The target is the TetR/AcrR family transcriptional regulator C-terminal ligand-binding domain-containing protein from Actinomycetes: MNADAAPSPRPRRGRRRDESKDVAALEAALKLLATEGLAGFSMDRVAAAAGISKVTMYTRWPSKTELIGAALNHLQVDHVPAPTGNVRDDLVAHLEAMRVQYEESGGMGIVGNCLADEPSSGELLAIVRRSTLLPRRAHFAQVLHAGIGRGELSPDLDVERATSMLVGQLYADHLAGLEVCPGWAEAVVDGALAGLAPRA

The starting binder is a nanobody of 117 residues: QVQLQESGGGLVQAGGSLRLSCAASGSISSISSMGWYRQAPGKQRELVAVIYYDFGLYADSVKGRFTISRDNAKNTVYLQMDSLRPEDTAVYYCNAFVSGRRNSQYWGQGTQVTVSS

Computed backbone of the complex, before any changes:
Amino acid sequence: MNADAAPSPRPRRGRRRDESKDVAALEAALKLLATEGLAGFSMDRVAAAAGISKVTMYTRWPSKTELIGAALNHLQVDHVPAPTGNVRDDLVAHLEAMRVQYEESGGMGIVGNCLADEPSSGELLAIVRRSTLLPRRAHFAQVLHAGIGRGELSPDLDVERATSMLVGQLYADHLAGLEVCPGWAEAVVDGALAGLAPRA
Amino acid sequence: QVQLQESGGGLVQAGGSLRLSCAASGSISSISSMGWYRQAPGKQRELVAVIYYDFGLYADSVKGRFTISRDNAKNTVYLQMDSLRPEDTAVYYCNAFVSGRRNSQYWGQGTQVTVSS
């Protein structure tokens, strides 16, 4: 295995550190995580699914852990909707973006496999938590904190609980087999904020 | 009861740097996030940065210039402010969210940052 191509810094060369093949490998890795979890995940299977050589793949990602991390980072959970300055609208936009990303990436399958792996290892959950779950919660927390600072939300709001109610609804509704219809994100946000409003 | 103490404010020339600290004391069961807000005279208080666990997030106006970090062993959050501009002049307030049943938010008394042109 050749780990590094220090002499080929030329992304513009026909060397084609083909960005489309890099993306194909990351998307294949996400799909394998979603459908088979860590137990079915191997560098060879990703290479085959993406149509790249094992040598090329190990040059880009020297280990399984590095490939999994890169694949999760490819989800770009930090690419969030532009803030409007209205807490409700911003929470709705964030929650809808989360829903779409889960649909596109097989996010429910990845979470399910994290839970299945946890009794024996917990390795997959640790990676997914750091790479996606906690950063996503941080973005919701940022919106809530901004609203508190602007006086739109009570300073008594339990930010951690509000965040859990917001992101948790997607999982709960999926497990119950409920369809996510138009207006779903608005209803979730309105319910969470109303349910955590301080009593008079 | 949680008490927050800011320090590190002061007067600095444009382009300079300051490092703010906010230490939390008192009965703390857990702090899930801490943040820095600022309020210029006649303006609304605005969120500058928040740290949730180890993930720092920033207002667009300070992104790339400010860095938030925390030392969980000391229950302290820091705001490193580089490339300061006159429009960064404000009273900076530390805030902490402590998970619990009541009064989940705590505020510091504020520290003045003045950036001269």

The site is a largely helical stretch of the target from Arg130 to Arg150, together with the loop from Pro155 to Asp158 and the helical residues just beyond it. The nanobody meets it with its three binding loops (CDR1, CDR2 and CDR3) and part of its framework. Numbering runs sequentially along each chain and follows no antibody scheme. All structures and binding effects here are computed, not measured. Each variant is made from the best design so far, the incumbent, and compared with it.

What happens with leucine in place of Tyr53, asparagine in place of Asp54, arginine in place of Asn95 and methionine in place of Phe97? Tyr53 touches the target's Leu134 and hydrogen-bonds to its Glu160, while Asp54 has no steady partner. Asn95 grazes the target's His145, and Phe97 lies against its Asp158, Val159 and Glu160. Predicted binding is much weaker, and no reliable pose emerges. A long arginine may crowd His145, but any of the mutations could be responsible.

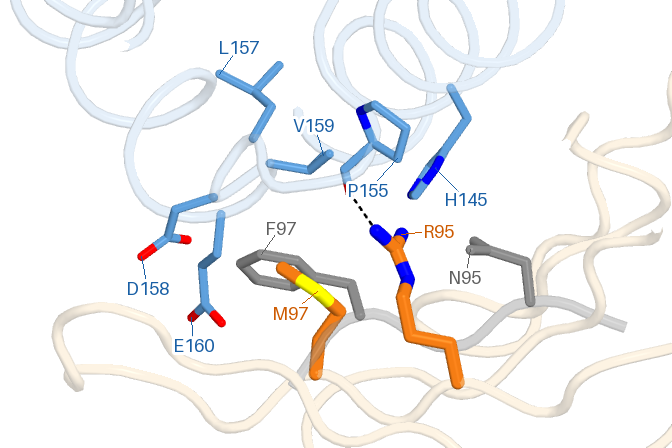
Methionine in place of Phe97 and arginine in place of Asn95, with old side chains gray, new ones orange and target residues, including His145 and Glu160, blue. These views use one predicted model apiece and draw its polar contacts as dashes; the text goes by what most predictions agree on, which may be fewer bonds.

How about isoleucine in place of both Tyr52 and Leu57, histidine in place of Tyr58 and tyrosine in place of Arg102? Tyr52 hydrogen-bonds to the target's Arg137 and Glu160, Leu57 and the backbone of Tyr58 meet its Gln142, and Arg102 sits near its similarly charged Arg199. The variant is predicted to bind far worse and cannot be placed with confidence. Isoleucine cannot supply tyrosine's hydrogen bonds, which may outweigh any relief from charge repulsion.

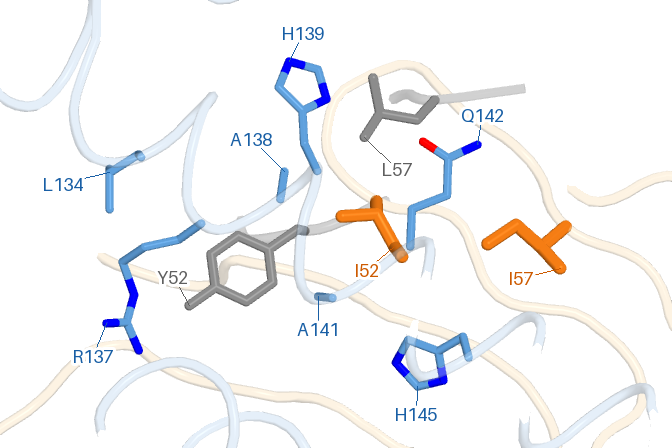
Isoleucine in place of Tyr52 and Leu57, beside the target's Arg137, Ala138 and Gln142.

Ser33, in CDR1, hydrogen-bonds to the target's His145, so what does aspartate in place of Ser33 do? It weakens predicted binding greatly, leaving the pose uncertain. Aspartate can bond to histidine, but in these surroundings the cost of burying its charge may be too high.

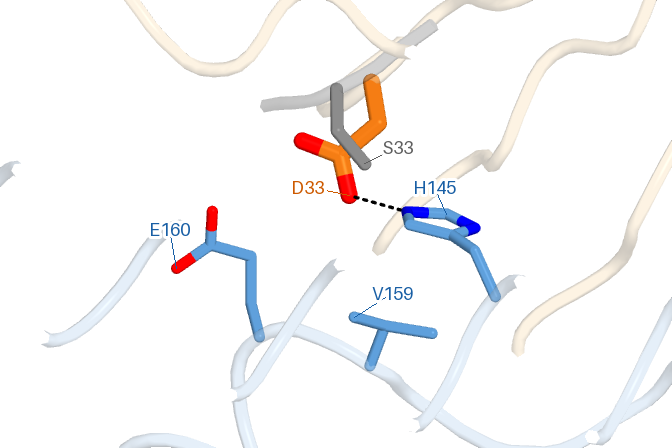
Aspartate in place of Ser33, near the target's His145, Val159 and Glu160.

What of isoleucine in place of Phe55, a CDR2 residue resting on the target's Arg130, Leu134 and Pro135? Predicted binding is much stronger, and this variant becomes the incumbent. Ile55 keeps the target's Leu134 and Pro135 and trades Arg130 for Ala138, while the binder's Ser32 eases away from the target's Glu160. The compact, branched side chain may fit this nonpolar patch more comfortably in the present design.

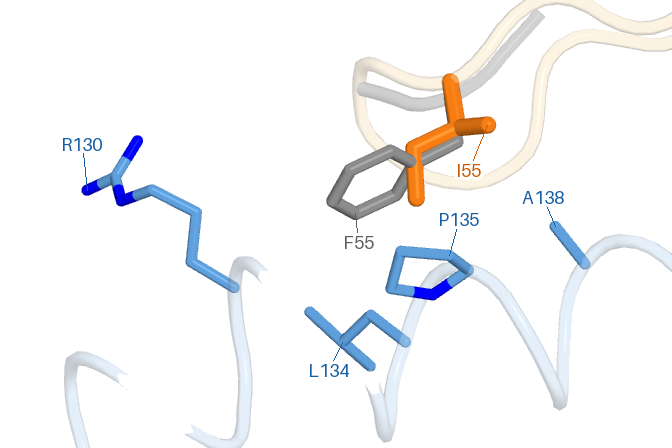
Isoleucine in place of Phe55, with the target's Arg130, Leu134, Pro135 and Ala138.

Gln105, in CDR3, leans on the target's Pro155; how does asparagine in place of Gln105 fare? Predicted binding is essentially unchanged, so the incumbent stays. The shorter amide hydrogen-bonds to the target's backbone at Pro155 and Leu157 and touches Asp156, and the framework gains contacts too. Such bonds may only repay the cost of removing water from the groups involved.

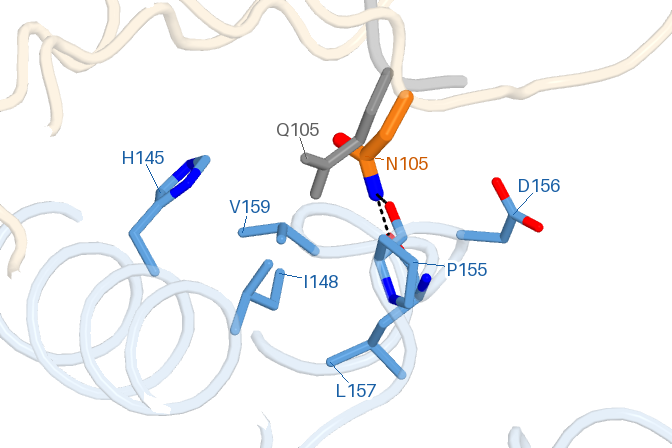
Asparagine in place of Gln105, beside the target's Pro155, Asp156 and Leu157.

What follows from isoleucine in place of Leu57 alone, where leucine nestles against the target's Ala138, His139 and Gln142? The variant is predicted to bind much worse, with no dependable pose. The two side chains are equal in size, so shape is the likely cause: isoleucine branches closer to the backbone and may not settle against the helix.

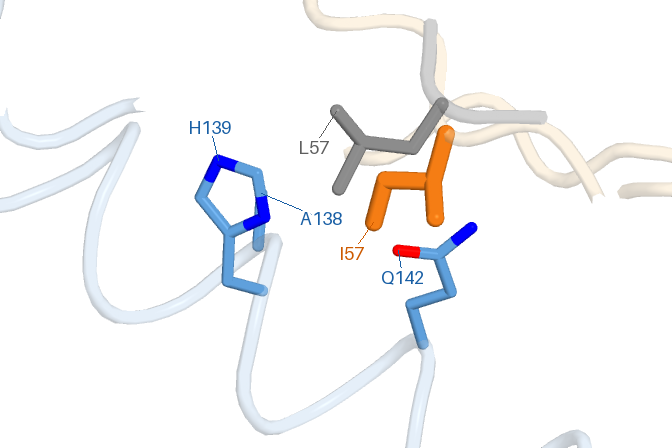
Isoleucine in place of Leu57, overlaid on the earlier pose beside the target's Ala138, His139 and Gln142.

And tyrosine in place of Ser33, the small hydrogen-bonding partner of the target's His145? Predicted binding is far weaker. The ring touches the target's Ala141 and His145, but the hydrogen bond disappears, and the binder's Leu47, Val50 and Tyr52 each lose some contact with the helix. The added bulk probably wedges the surfaces apart.

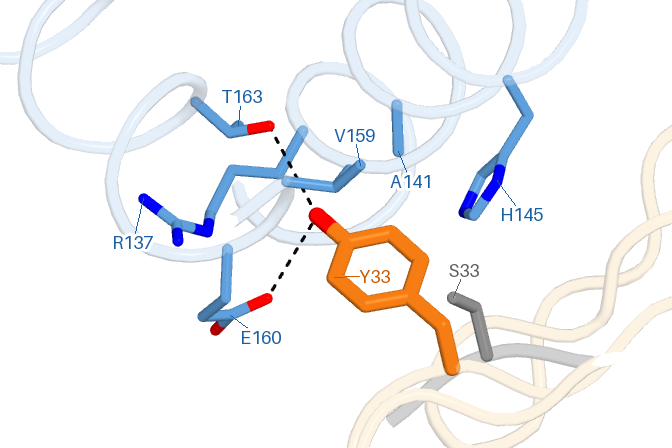
Tyrosine in place of Ser33, near the target's Ala141 and His145.

What comes of aspartate in place of Ser33, asparagine in place of Met34, tyrosine in place of Ile55 and glycine in place of Arg101? Ser33 bonds to the target's His145 and Ile55 covers its Leu134, Pro135 and Ala138; the others have no lasting contact. This combination is predicted to bind better, and all four mutations are carried forward. Asp33 bonds to and presses against the target's His145, while Tyr55 reaches its Asp78 with a hydrogen bond. No mutation can be credited individually, and the contacts do not explain why aspartate, so costly alone in the starting design, is acceptable here.

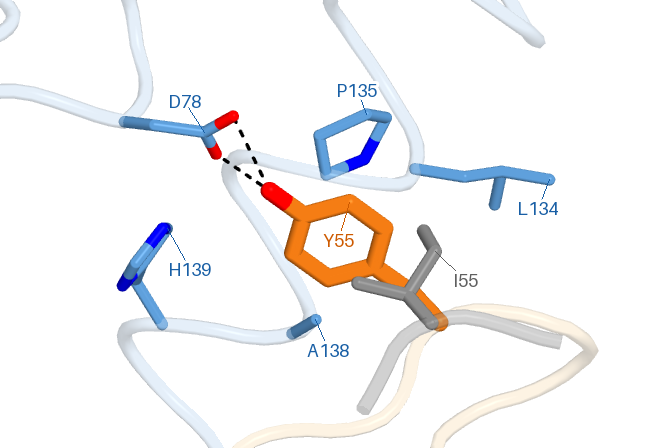
Tyrosine in place of Ile55, with the target's Asp78, Pro135 and Ala138.

With Asp33 now bonded to the target's His145, what does leucine in place of Asp33 bring? It brings much weaker predicted binding and no trustworthy pose. Leucine's side chain cannot hydrogen-bond, which suggests that the histidine needs a polar neighbour here.

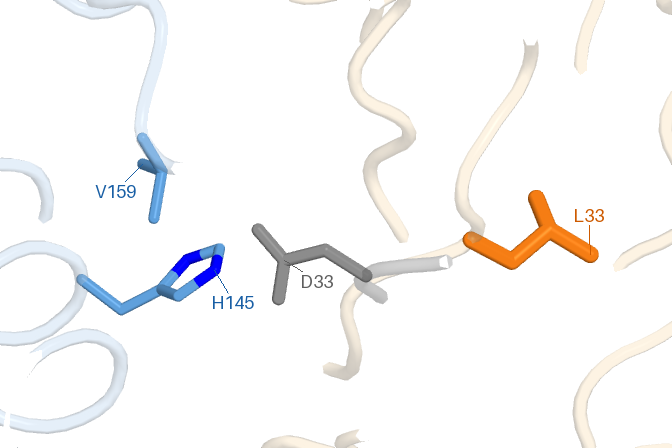
Leucine in place of Asp33, overlaid on the earlier pose near the target's His145 and Val159.

How does the binder respond to threonine in place of Ser32, serine in place of Asp33, tyrosine in place of Asn34 and valine in place of Tyr55? Ser32 brushes the target's Glu160, Asp33 and Tyr55 bond to its His145 and Asp78 respectively, and Asn34 has no steady partner. It is predicted to bind worse. Ser33 keeps the histidine bond, but Val55 offers only nonpolar contact, and the binder's Tyr37 and Trp107 part from the target's Ile148. These losses may outweigh new CDR3 hydrogen bonds.

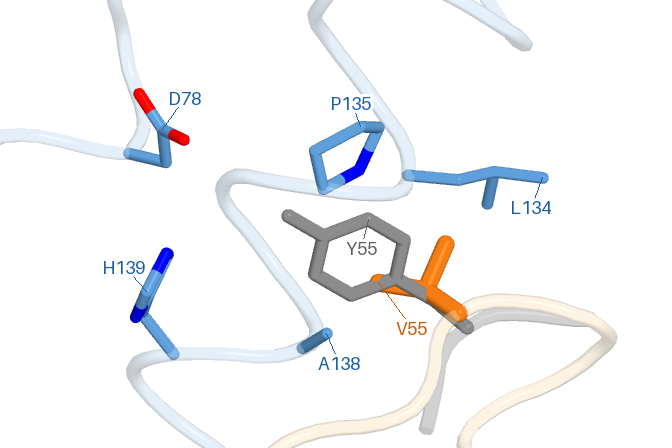
Valine in place of Tyr55, with the target's Asp78, Leu134, Pro135 and Ala138.

What about asparagine in place of Asp33, arginine in place of Tyr52, glutamine in place of Tyr58 and methionine in place of Asn103? In that order, the old residues meet the target's His145, its Arg137 and Glu160, its Gln142 and its Asp158. Predicted binding weakens sharply, and the complex has no convincing arrangement. One plausible cause is the new positive charge beside the target's Arg137.

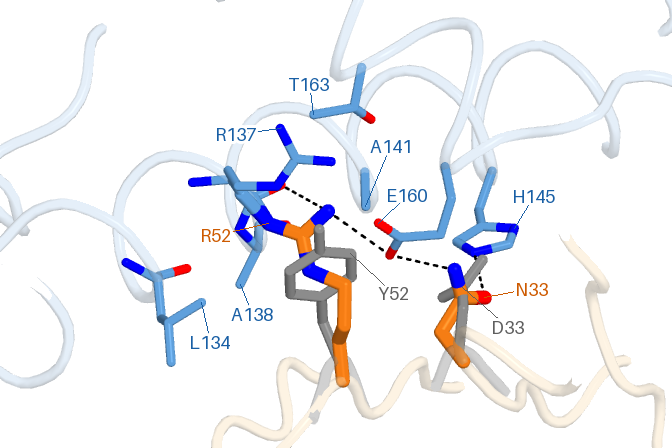
Arginine in place of Tyr52 and asparagine in place of Asp33, near the target's Arg137, His145 and Glu160.

Phe97, in CDR3, now rests on the target's Asp158 and Glu160; what does leucine in place of Phe97 do? Predicted binding is stronger, making this the incumbent. Leu97 keeps the target's Glu160 and exchanges Asp158 for Val159, which the binder's Asp33 now touches as well. The smaller side chain probably lets the binder close in on the hydrophobic valine.

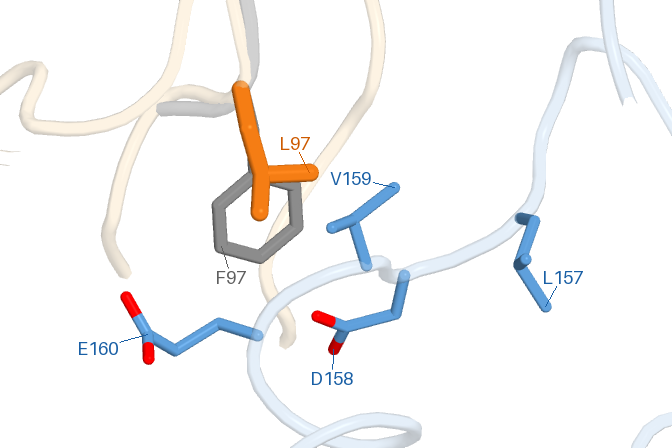
Leucine in place of Phe97, beside the target's Asp158, Val159 and Glu160.

In this incumbent, Tyr55 hydrogen-bonds to the target's backbone at Arg130 and lies over its Leu134 and Pro135, so what happens with phenylalanine in place of Tyr55? The variant is predicted to bind about equally well, and tyrosine is retained. Phe55 touches the same residues without the bond, suggesting that the hydroxyl adds little. The contacts leave unexplained why phenylalanine serves here when replacing it helped the starting design so much.

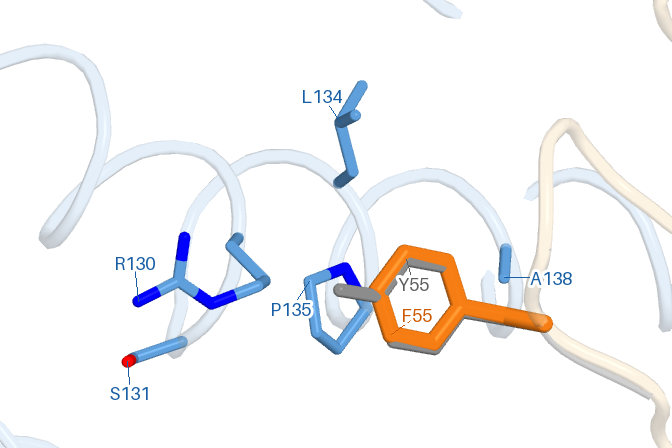
Phenylalanine in place of Tyr55, with the target's Arg130, Leu134 and Pro135.

What results from serine in place of both Asp33 and Arg102, histidine in place of Leu97 and asparagine in place of Gln105? Asp33 bonds to the target's His145 and joins Leu97 against its Val159, Arg102 skims its Arg161, and Gln105 bonds to its backbone at Leu157. Predicted binding is weaker. Ser33 keeps the histidine bond, and His97 and Asn105 bond to the target's backbone, but the binder's Asn103 lets go of the target's Asp158. A polar ring may suit the valine less well than leucine does, though that mutation is not isolated.

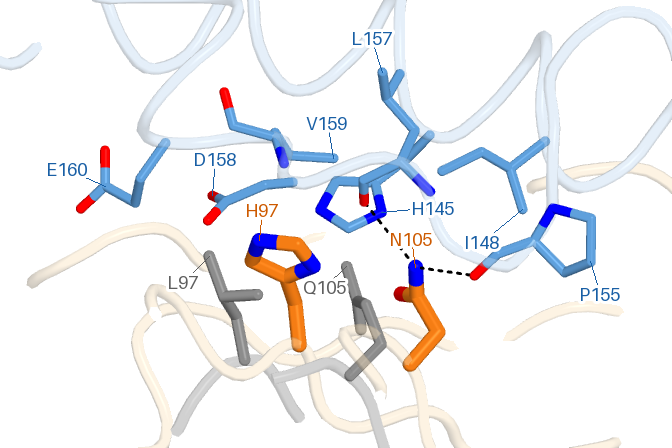
Histidine in place of Leu97 and asparagine in place of Gln105, near the target's Pro155, Leu157 and Val159.

How do leucine in place of Tyr52, arginine in place of Tyr55, valine in place of Tyr58 and isoleucine in place of Leu97 work together? Between them, the tyrosines bond to the target's Arg137, Glu160, Arg130 and Gln142, while Leu97 touches its Val159 and Glu160. This variant is predicted to bind far worse, and its placement is unresolved. Losing Tyr52's bonds and putting a charge on the nonpolar patch are both plausible causes.

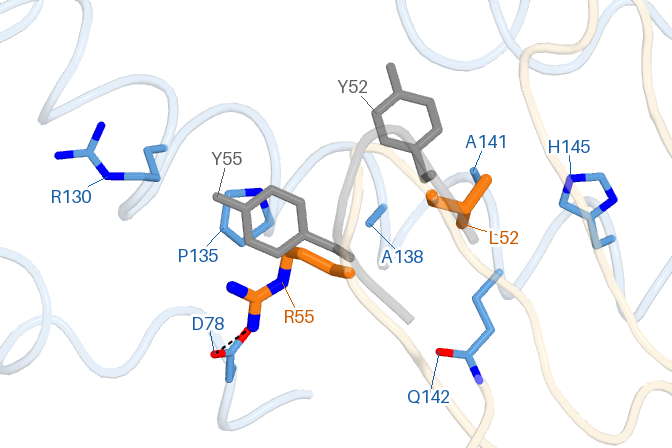
Leucine in place of Tyr52 and arginine in place of Tyr55, with the target's Arg130, Pro135 and Ala138.

What if the binder has glycine in place of Val50, valine in place of Tyr52, tryptophan in place of Tyr55 and tyrosine in place of Asn103? Val50 sits against the target's Gln142 and His145, Tyr52 bridges its Arg137 and Glu160, Tyr55 covers its Leu134 and Pro135, and Asn103 bonds to its Asp158. Predicted binding is much weaker, with no clear pose to inspect. Shrinking binder positions 50 and 52 may hollow out the middle of the interface.

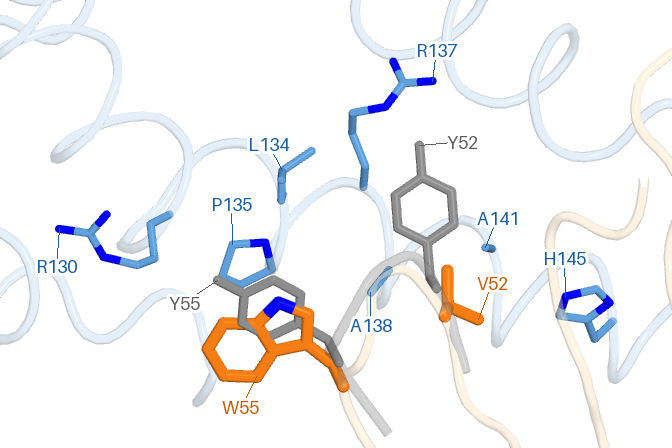
Valine in place of Tyr52 and tryptophan in place of Tyr55, near the target's Leu134, Pro135 and Arg137.

Where do asparagine in place of Asp33, aspartate in place of Gly35, proline in place of Tyr52 and isoleucine in place of Tyr55 lead? Asp33 bonds to the target's His145, which Gly35 just reaches, and the tyrosines bond to its Arg137, Glu160 and Arg130. They lead to far weaker predicted binding and a shifted pose. Asn33 and Asp35 both bond to the histidine, while the binder's Tyr37 loses hold of that side chain. Pro52 touches only the target's Ala138 and Ala141. The new bonds seem a poor exchange for those of Tyr37 and Tyr52.

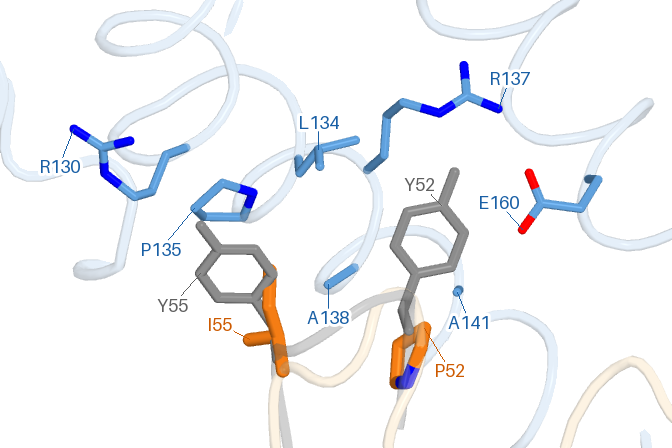
Proline in place of Tyr52 and isoleucine in place of Tyr55, with the target's Leu134, Arg137, Ala138 and Glu160.

What is the effect of leucine in place of Gly35, glutamine in place of Tyr55, serine in place of Leu57 and glutamate in place of Gly101? The glycines lightly touch the target's His145 and Arg161, while Tyr55 and Leu57 lie along its helix from Arg130 to Gln142. The variant is predicted to bind much worse and finds no settled pose. Polar replacements probably give up hydrophobic contact, and Leu35 may crowd the histidine.

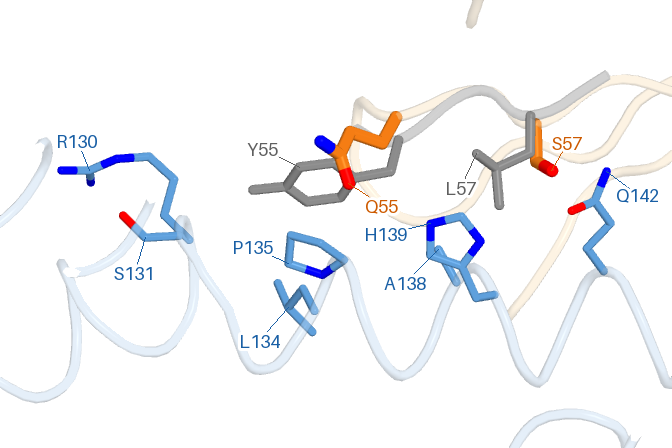
Serine in place of Leu57 and glutamine in place of Tyr55, overlaid on the earlier pose beside the target's Leu134, Pro135, Ala138 and Gln142.

The best design overall has aspartate in place of Ser33, asparagine in place of Met34, tyrosine in place of Phe55, leucine in place of Phe97 and glycine in place of Arg101. Its interface is modelled with confidence, and it is predicted to bind far better than the starting nanobody.

Its sequence is: QVQLQESGGGLVQAGGSLRLSCAASGSISSISDNGWYRQAPGKQRELVAVIYYDYGLYADSVKGRFTISRDNAKNTVYLQMDSLRPEDTAVYYCNALVSGGRNSQYWGQGTQVTVSS

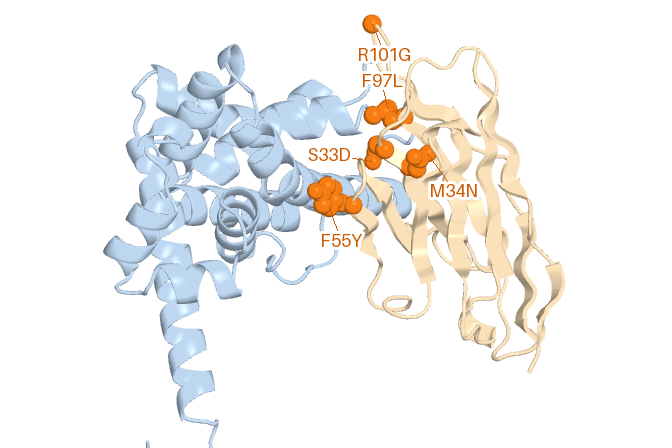
The whole final complex, with the target pale blue, the binder pale orange and the side chains that differ from the start shown as orange spheres.

The predictions favor a binder that surrounds the target's His145, using a small hydrogen-bonding side chain at position 33 alongside Tyr37, Leu47 and Val50. Serine serves at 33, whereas aspartate depends on the rest of the design. They favor keeping Tyr52 to bridge the target's Arg137 and Glu160: every variant without it is predicted to bind far worse, although each carries other mutations too. Binder position 57 prefers leucine even to isoleucine, position 55 suits isoleucine or, depending on context, tyrosine or phenylalanine over the target's Leu134 and Pro135, and position 97 does best with leucine against the target's Val159.

The things to avoid are bulky or nonpolar residues at binder position 33 and, more tentatively, charged or small polar residues at 55 and 57. Extra hydrogen bonds to the target's loop do not by themselves promise stronger predicted binding; the clearest gains from single mutations come from reshaping a hydrophobic side chain.